Researcher: The target is a Sphingomonas RelE/ParE family toxin: MAIVSWSIAASVELQAIIDFIDLSDSPAADRLGRRLAAAARSLDTFPNRGCEIAPGIRQLSVVYPYLIRYRVAGDRFEILSVRHGARDEDG

The starting nanobody, numbered sequentially, is: QVQLQESGGGLVQAGGSLRLSCAASGSNFSEYVTGWYRQAPGKQRELLASIKRFGVTVYADSVKDRFTISRDNAKNTVYLQINSLKPEDTAVYYCNSRNPRRSVPYQEYWGQGTQVTVSS

In silico complex, binder last:
């Protein structure tokens, strides 16, 4: 029923994250990629798992320290971005 | 080395459906990025959908409500389900596959194509 897809931008961001880790630890890169993709797929069962940050836009933070933002449109979920939740020390 | 074989094309009436298959030879096909493209006469080849590592799927806006890409890792096969077909979907459909890992030299593989013809 629910359809989860990725924007081109989000898919590129995931690849960049995985490629960076793959330079030093390929098994860890694979595990992280699987966890991030699984978190995104969970939206078909748990569509409100993320926190709403704007109308129709939600954010998952379940794979620390990565943040996944997605758009909700009916039964369709589009992954918009994946990024490392860098902590500025001013916070 | 990867070899790709498309199948499932044919003649279909508008409104109909087809399931295209892209069977691959080789190991680790689940780690490859596999995409479906189409090319109508006189037009540029266009990407329709891709399935990447970890099952990540991406669609062109023009088809995302009618086409679905999926992969069966046990069969080394990627599928494109194409529904609600229109005459404008008439084209040769190609699968393409590449290993996204590393910054090693780019290497991609194409199948021979399968014709889809949609009659009104």
């Amino acid at each position: 029923m629910a359809i989860v897809s990725w924007s081109i931008a989000a898919s590129v961001e995931l690849q960049a994250i995985i490629d960076f880790i793959d330079l030093s630890d390929s098994p860890a890169a694979d595990r992280l990629g699987r966890r991030l993709a699984a978190a995104a797929r969970s939206l078909d069962t748990f569509p409100n798992r993320g926190c709403e940050i704007a109308p129709g836009i939600r954010q998952l933070s379940v794979v620390y320290p990565y943040l996944i933002r997605y758009r909700v449109a009916g039964d369709r979920f589009e992954i918009l971005s994946v990024r490392h939740g860098a902590r500025d020390e001013d916070g | 080395q990867v070899q790709l074989q498309e199948s499932g094309g044919g003649l279909v009436q508008a409104g109909g459906s087809l399931r295209l298959s892209c069977a691959a030879s080789g190991s680790n096909f689940s780690e490859y990025v596999t995409g479906w493209y189409r090319q109508a006469p006189g037009k540029q080849r266009e990407l329709l959908a891709s399935i990447k590592r970890f099952g990540v799927t991406v669609y062109a806006d023009s088809v995302k409500d009618r086409f679905t890409i999926s992969r069966d890792n046990a069969k080394n096969t990627v599928y494109l389900q194409i529904n609600s077909l229109k005459p404008e979907d008439t084209a040769v459909y190609y699968c393409n596959s590449r290993n996204p890992r590393r910054s090693v030299p780019y290497q991609e593989y194409w199948g021979q194509g399968t014709q889809v013809t949609v009659s009104s």

Where do they meet?

Modeller: The binder's CDR2 runs along the target's strand at S5 and W6 and reaches helices bearing S11, D30, G33 and R34. All structures and outcomes here are predicted, not measured.

Researcher: Trial 1 is K52→T/V58→N/P100→L. K52 hydrogen-bonds to target S11, V58 rests on target W6 and I8, and P100 grazes target Q15.

Modeller: This is predicted to be severely damaging, leaving no reliable pose. Polar asparagine may suit that hydrophobic patch poorly, though no substitution is isolated.

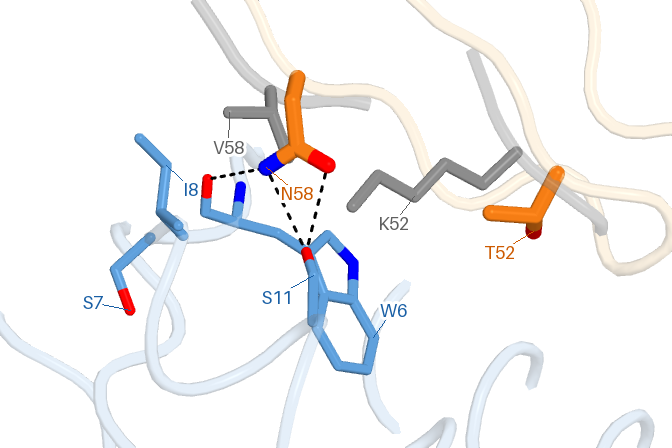
V58→N/K52→T near target W6, I8 and S11, with old side chains gray, new ones orange and target residues blue. In every panel, a dashed line is a polar contact in that particular model; the description keeps to bonds found in a majority of the models.

Researcher: Trial 2 is E31→W/F54→Y/P100→R. E31 sits near like-charged target D30, F54 covers target D30, G33 and R34, and P100 skims target Q15.

Modeller: It is expected to hurt. W31 meets target D22 and Y54 hydrogen-bonds to target D30, so the contacts don't explain the decline.

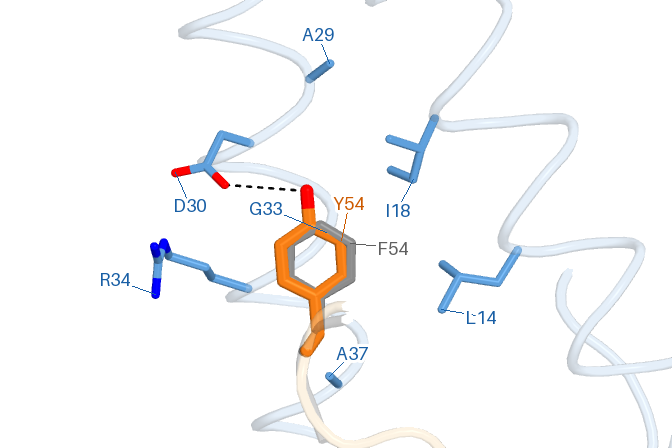
F54→Y near target D30, G33 and R34.

Researcher: Trial 3 is K52→S/R53→L/T57→P. K52 bonds to target S11, R53 salt-bridges target D30, and T57 pairs backbones with target W6.

Modeller: These should hurt badly, and no convincing complex emerges. Proline's missing amide hydrogen could disrupt strand pairing, and leucine cannot form the salt bridge.

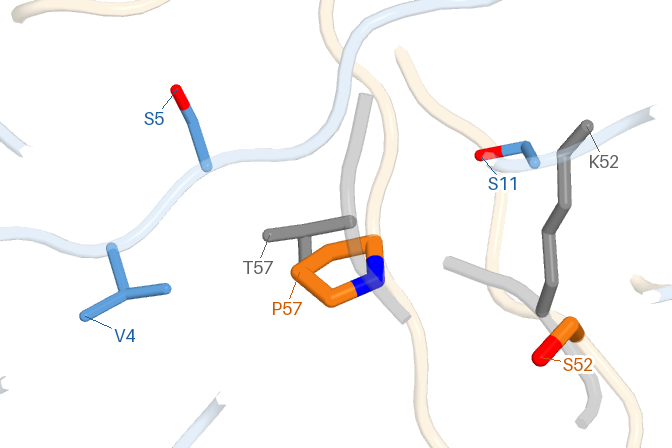
T57→P/K52→S near target S5 and S11.

Researcher: Trial 4 is F54→W/V56→I/T57→I/S103→V. F54 lies over target G33, V56 and T57 meet target W6, and S103 has no steady partner.

Modeller: The set is predicted to be advantageous and becomes the running best. W54 reaches target L14 and I18 and hydrogen-bonds to D30, while I56 adds target A37. Fuller packing may outweigh the loss of binder K52's hydrogen bond.

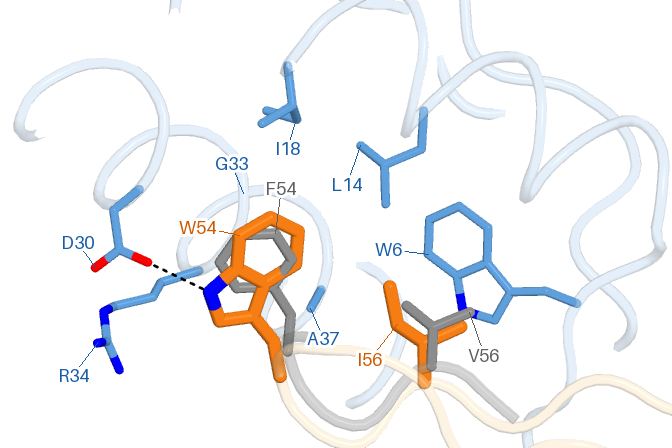
F54→W/V56→I near target W6, I18 and A37.

Researcher: Trial 5 is I56→L/V58→Y/Y59→F/R101→M. The first three cover target S5, W6, I8 and A37, and R101 salt-bridges target D30.

Modeller: The prediction is heavily damaging, without a dependable pose. Tyrosine may crowd position 58, and methionine removes a charge.

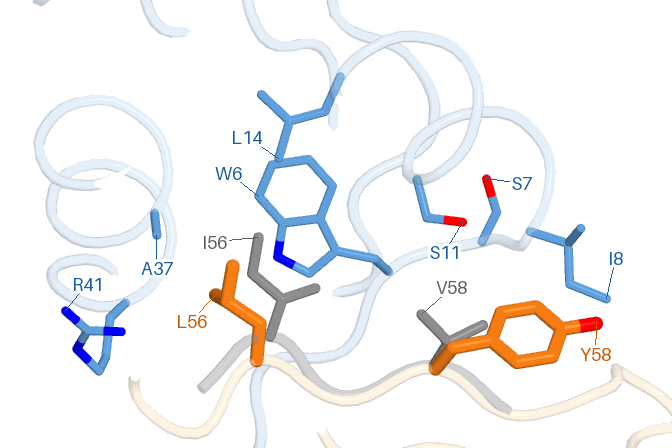
V58→Y/I56→L overlaid on the earlier pose, near target W6 and I8.

Researcher: Trial 6 is R53→Y/W54→Y/Y59→F. R53 and W54 both bond to target D30, and Y59 leans on target S5.

Modeller: Expect it to hurt. Y53 hydrogen-bonds to target Q15 and F59 retains target S5, but Y54 misses target L14 and I18. Losing both bonds to D30 may contribute.

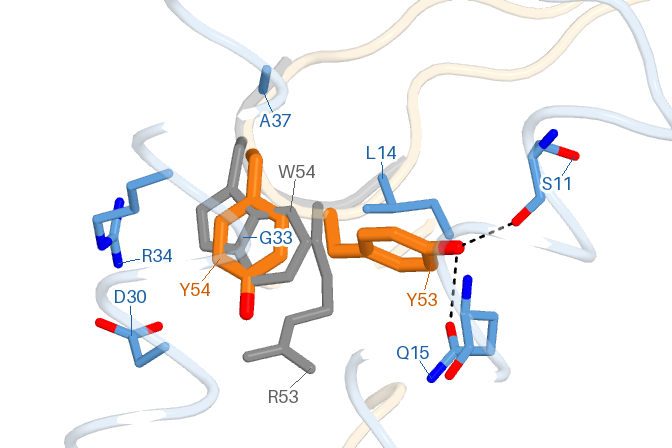
W54→Y/R53→Y near target Q15 and D30.

Researcher: Trial 7 is W54→F/I57→Y/R102→V. W54 spans the target's helices, I57 pairs with target W6, and R102 lacks a steady contact.

Modeller: This is expected to help and is carried forward. F54 keeps target I18, Y57 keeps the pairing, and binder Y59 gains a backbone bond to target W6. Binder V58 also reaches target S11, so the strand perhaps seats better.

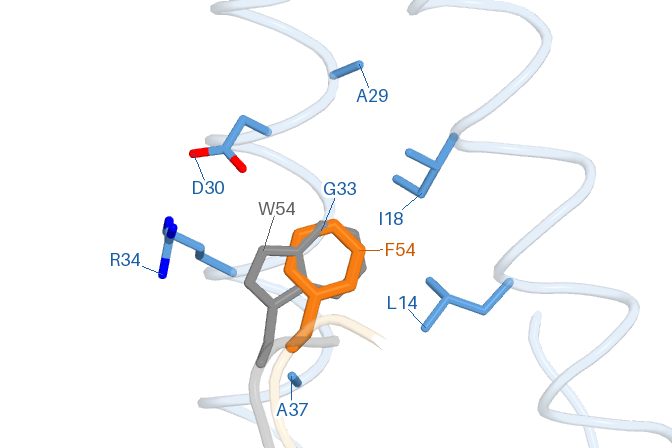
W54→F near target I18 and G33.

Researcher: Trial 8 is I56→Y alone. The isoleucine touches target W6 and A37.

Modeller: It is predicted to be damaging. Y56 hydrogen-bonds to target S11 but leaves A37, and binder F54 loses its backbone bond to target R41. The ring probably displaces the loop.

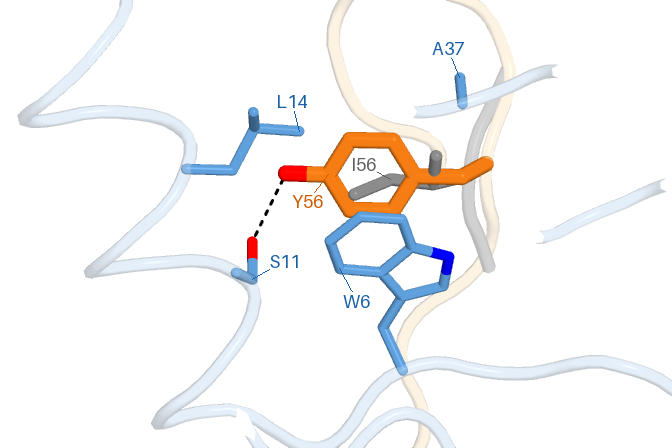
I56→Y near target W6, S11 and A37.

Researcher: Trial 9 is F54→Y. The phenylalanine contacts target I18, D30, G33 and R34.

Modeller: Tyrosine is predicted to be tolerated, with essentially no change, so the running best stays. It keeps target G33 and R34, suggesting either ring serves there.

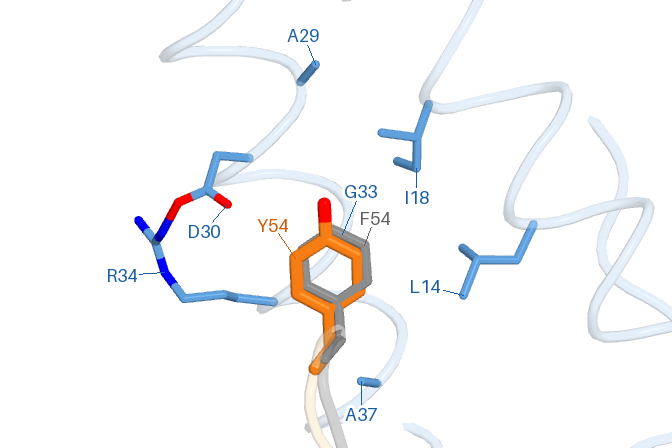
F54→Y near target G33 and R34.

Researcher: Trial 10 is Y57→N/Y59→T/R101→I. Both tyrosines pair backbones with target W6, and R101 brushes target D30.

Modeller: Together they are expected to hurt greatly, with no credible placement. The backbone bonds remain chemically possible, so the rings may support the pairing.

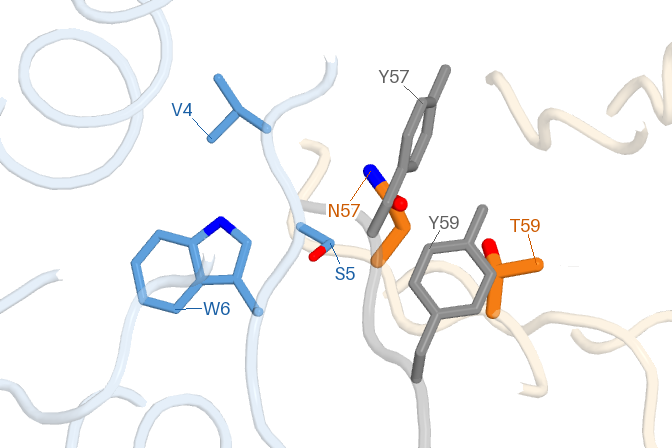
Y59→T/Y57→N near target S5 and W6.

Researcher: Trial 11 is F54→L, replacing the ring between target I18 and G33.

Modeller: That alone is predicted to be severely damaging, and the pose becomes uncertain. Glycine leaves the target's helix backbone exposed, which probably suits a flat ring better than branched leucine.

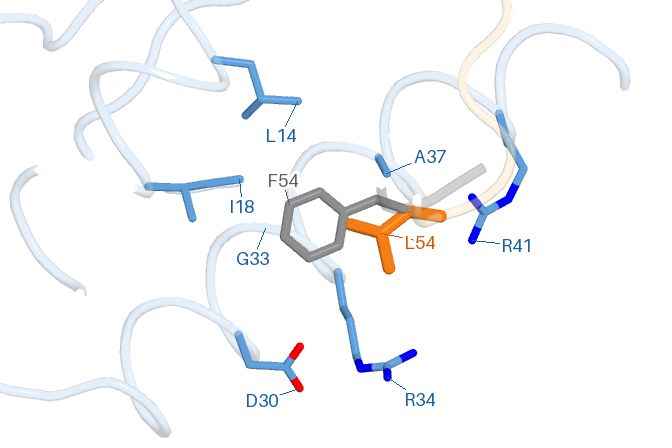
F54→L near target I18 and G33.

Researcher: Trial 12 is F54→W, at that same contact with target I18 and G33.

Modeller: Tryptophan is predicted to be advantageous, giving a new running best. It adds target L14 and a hydrogen bond to D30, plausibly through its larger ring and NH group. Trial 7's gain therefore probably comes from its other substitutions.

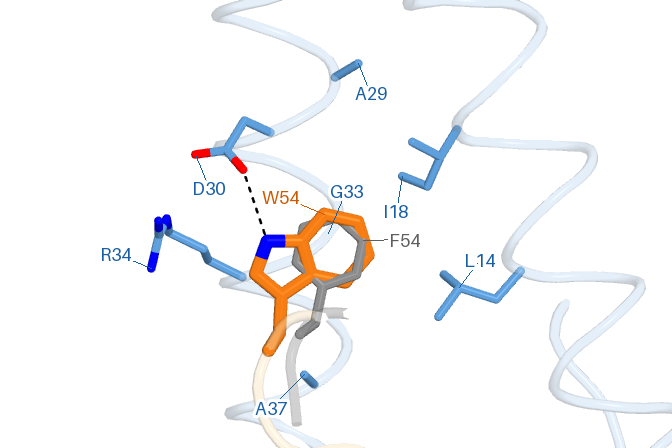
F54→W near target L14, I18 and D30.

Researcher: Trial 13 is R53→L/I56→R/Y57→N/Y59→S. R53 bridges to target D30, I56 touches target W6 and A37, and the tyrosines line target A2, S5 and W6.

Modeller: This should hurt severely, and no trustworthy pose remains. Likely causes include the lost salt bridge, the missing rings and a charge placed in a hydrophobic spot.

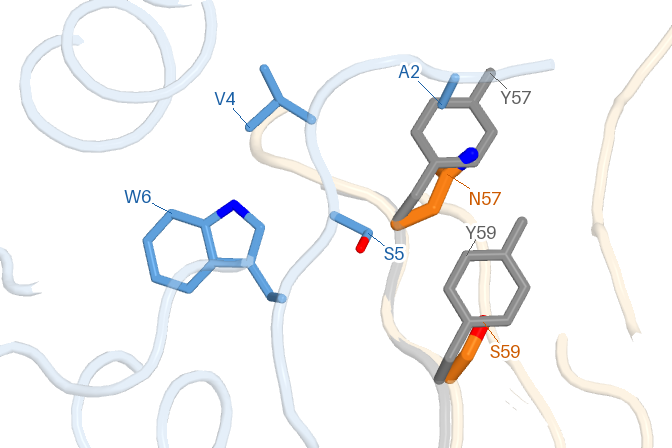
Y57→N/Y59→S overlaid on the earlier pose, near target A2, S5 and W6.

Researcher: Trial 14 is G55→W/Y57→L/Y59→F. G55 lightly touches target R41, and the tyrosines pair with target W6.

Modeller: The combination is predicted to be very damaging, leaving the binder's position unresolved. The turn may need glycine's flexibility, although the tyrosine substitutions could share the blame.

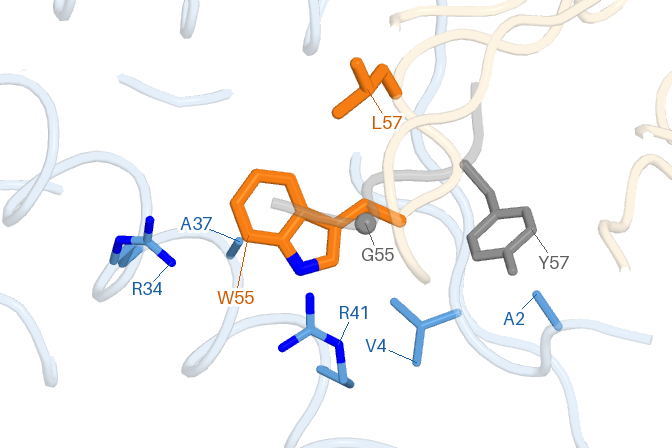
Y57→L/G55→W overlaid on the earlier pose, near target A2 and R41.

Researcher: Trial 15 is N28→I/K52→I/N99→T. Neither asparagine has a steady partner, and K52 now only grazes target S11.

Modeller: These are expected to help, and they join the running best. I52 makes only glancing contact, and the other two nothing steady. However, binder R101 gains a salt bridge to target D22 and a hydrogen bond to S26, and binder V102 meets target D19. The benefit may come indirectly through CDR3, even as W54 loses target L14.

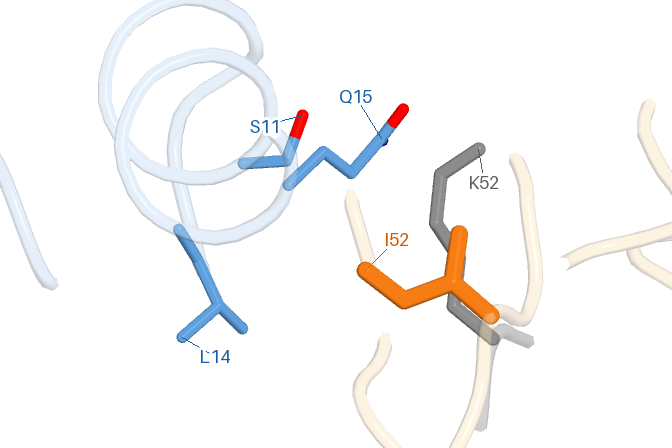
K52→I near target S11, L14 and Q15.

Researcher: Trial 16 is R53→E/V58→W/Y59→I/V103→E. R53 pairs with target D30, V58 and Y59 follow the target's strand, and V103 rests against target D22 and L23.

Modeller: The set is expected to hurt badly, with no reliable complex. Both glutamates would face aspartates and may be repelled, while tryptophan may overfill position 58.

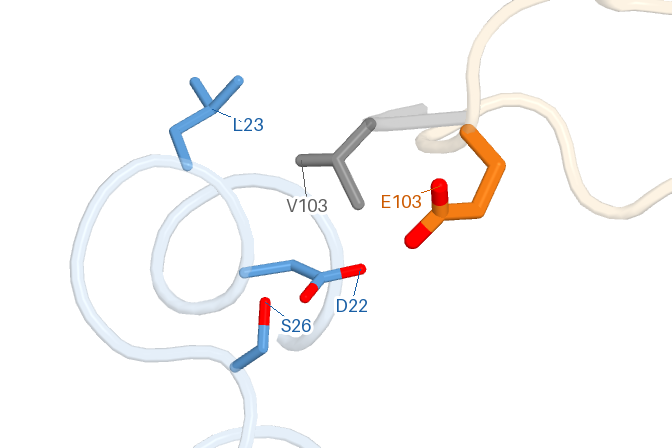
V103→E overlaid on the earlier pose, near target D22 and L23.

Researcher: Which design is best overall?

Modeller: The one from trial 15, predicted to be far better than the start: QVQLQESGGGLVQAGGSLRLSCAASGSIFSEYVTGWYRQAPGKQRELLASIIRWGIYVYADSVKDRFTISRDNAKNTVYLQINSLKPEDTAVYYCNSRTPRVVVPYQEYWGQGTQVTVSS

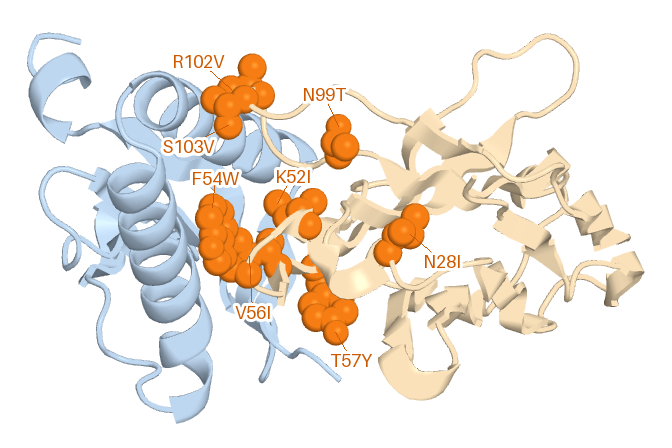
The final complex, with the target pale blue, the binder pale orange and changed side chains as orange spheres.

Researcher: What does this target want from a binder?

Modeller: The predictions favor an aromatic residue at binder position 54, preferably tryptophan, over target G33, with R53 countering target D30. They favor backbone pairing with target W6 through Y57 and Y59, alongside the compact hydrophobic side chains of I56 and V58. In CDR3, the best design sets R101, V102 and V103 against the target's D19 to S26 stretch.

Single substitutions argue against leucine at 54 and tyrosine at 56. Less certainly, combined ones argue against proline in the paired strand, bulk at 55 or 58, small polar replacements for the tyrosines, and acidic residues facing target D22 or D30.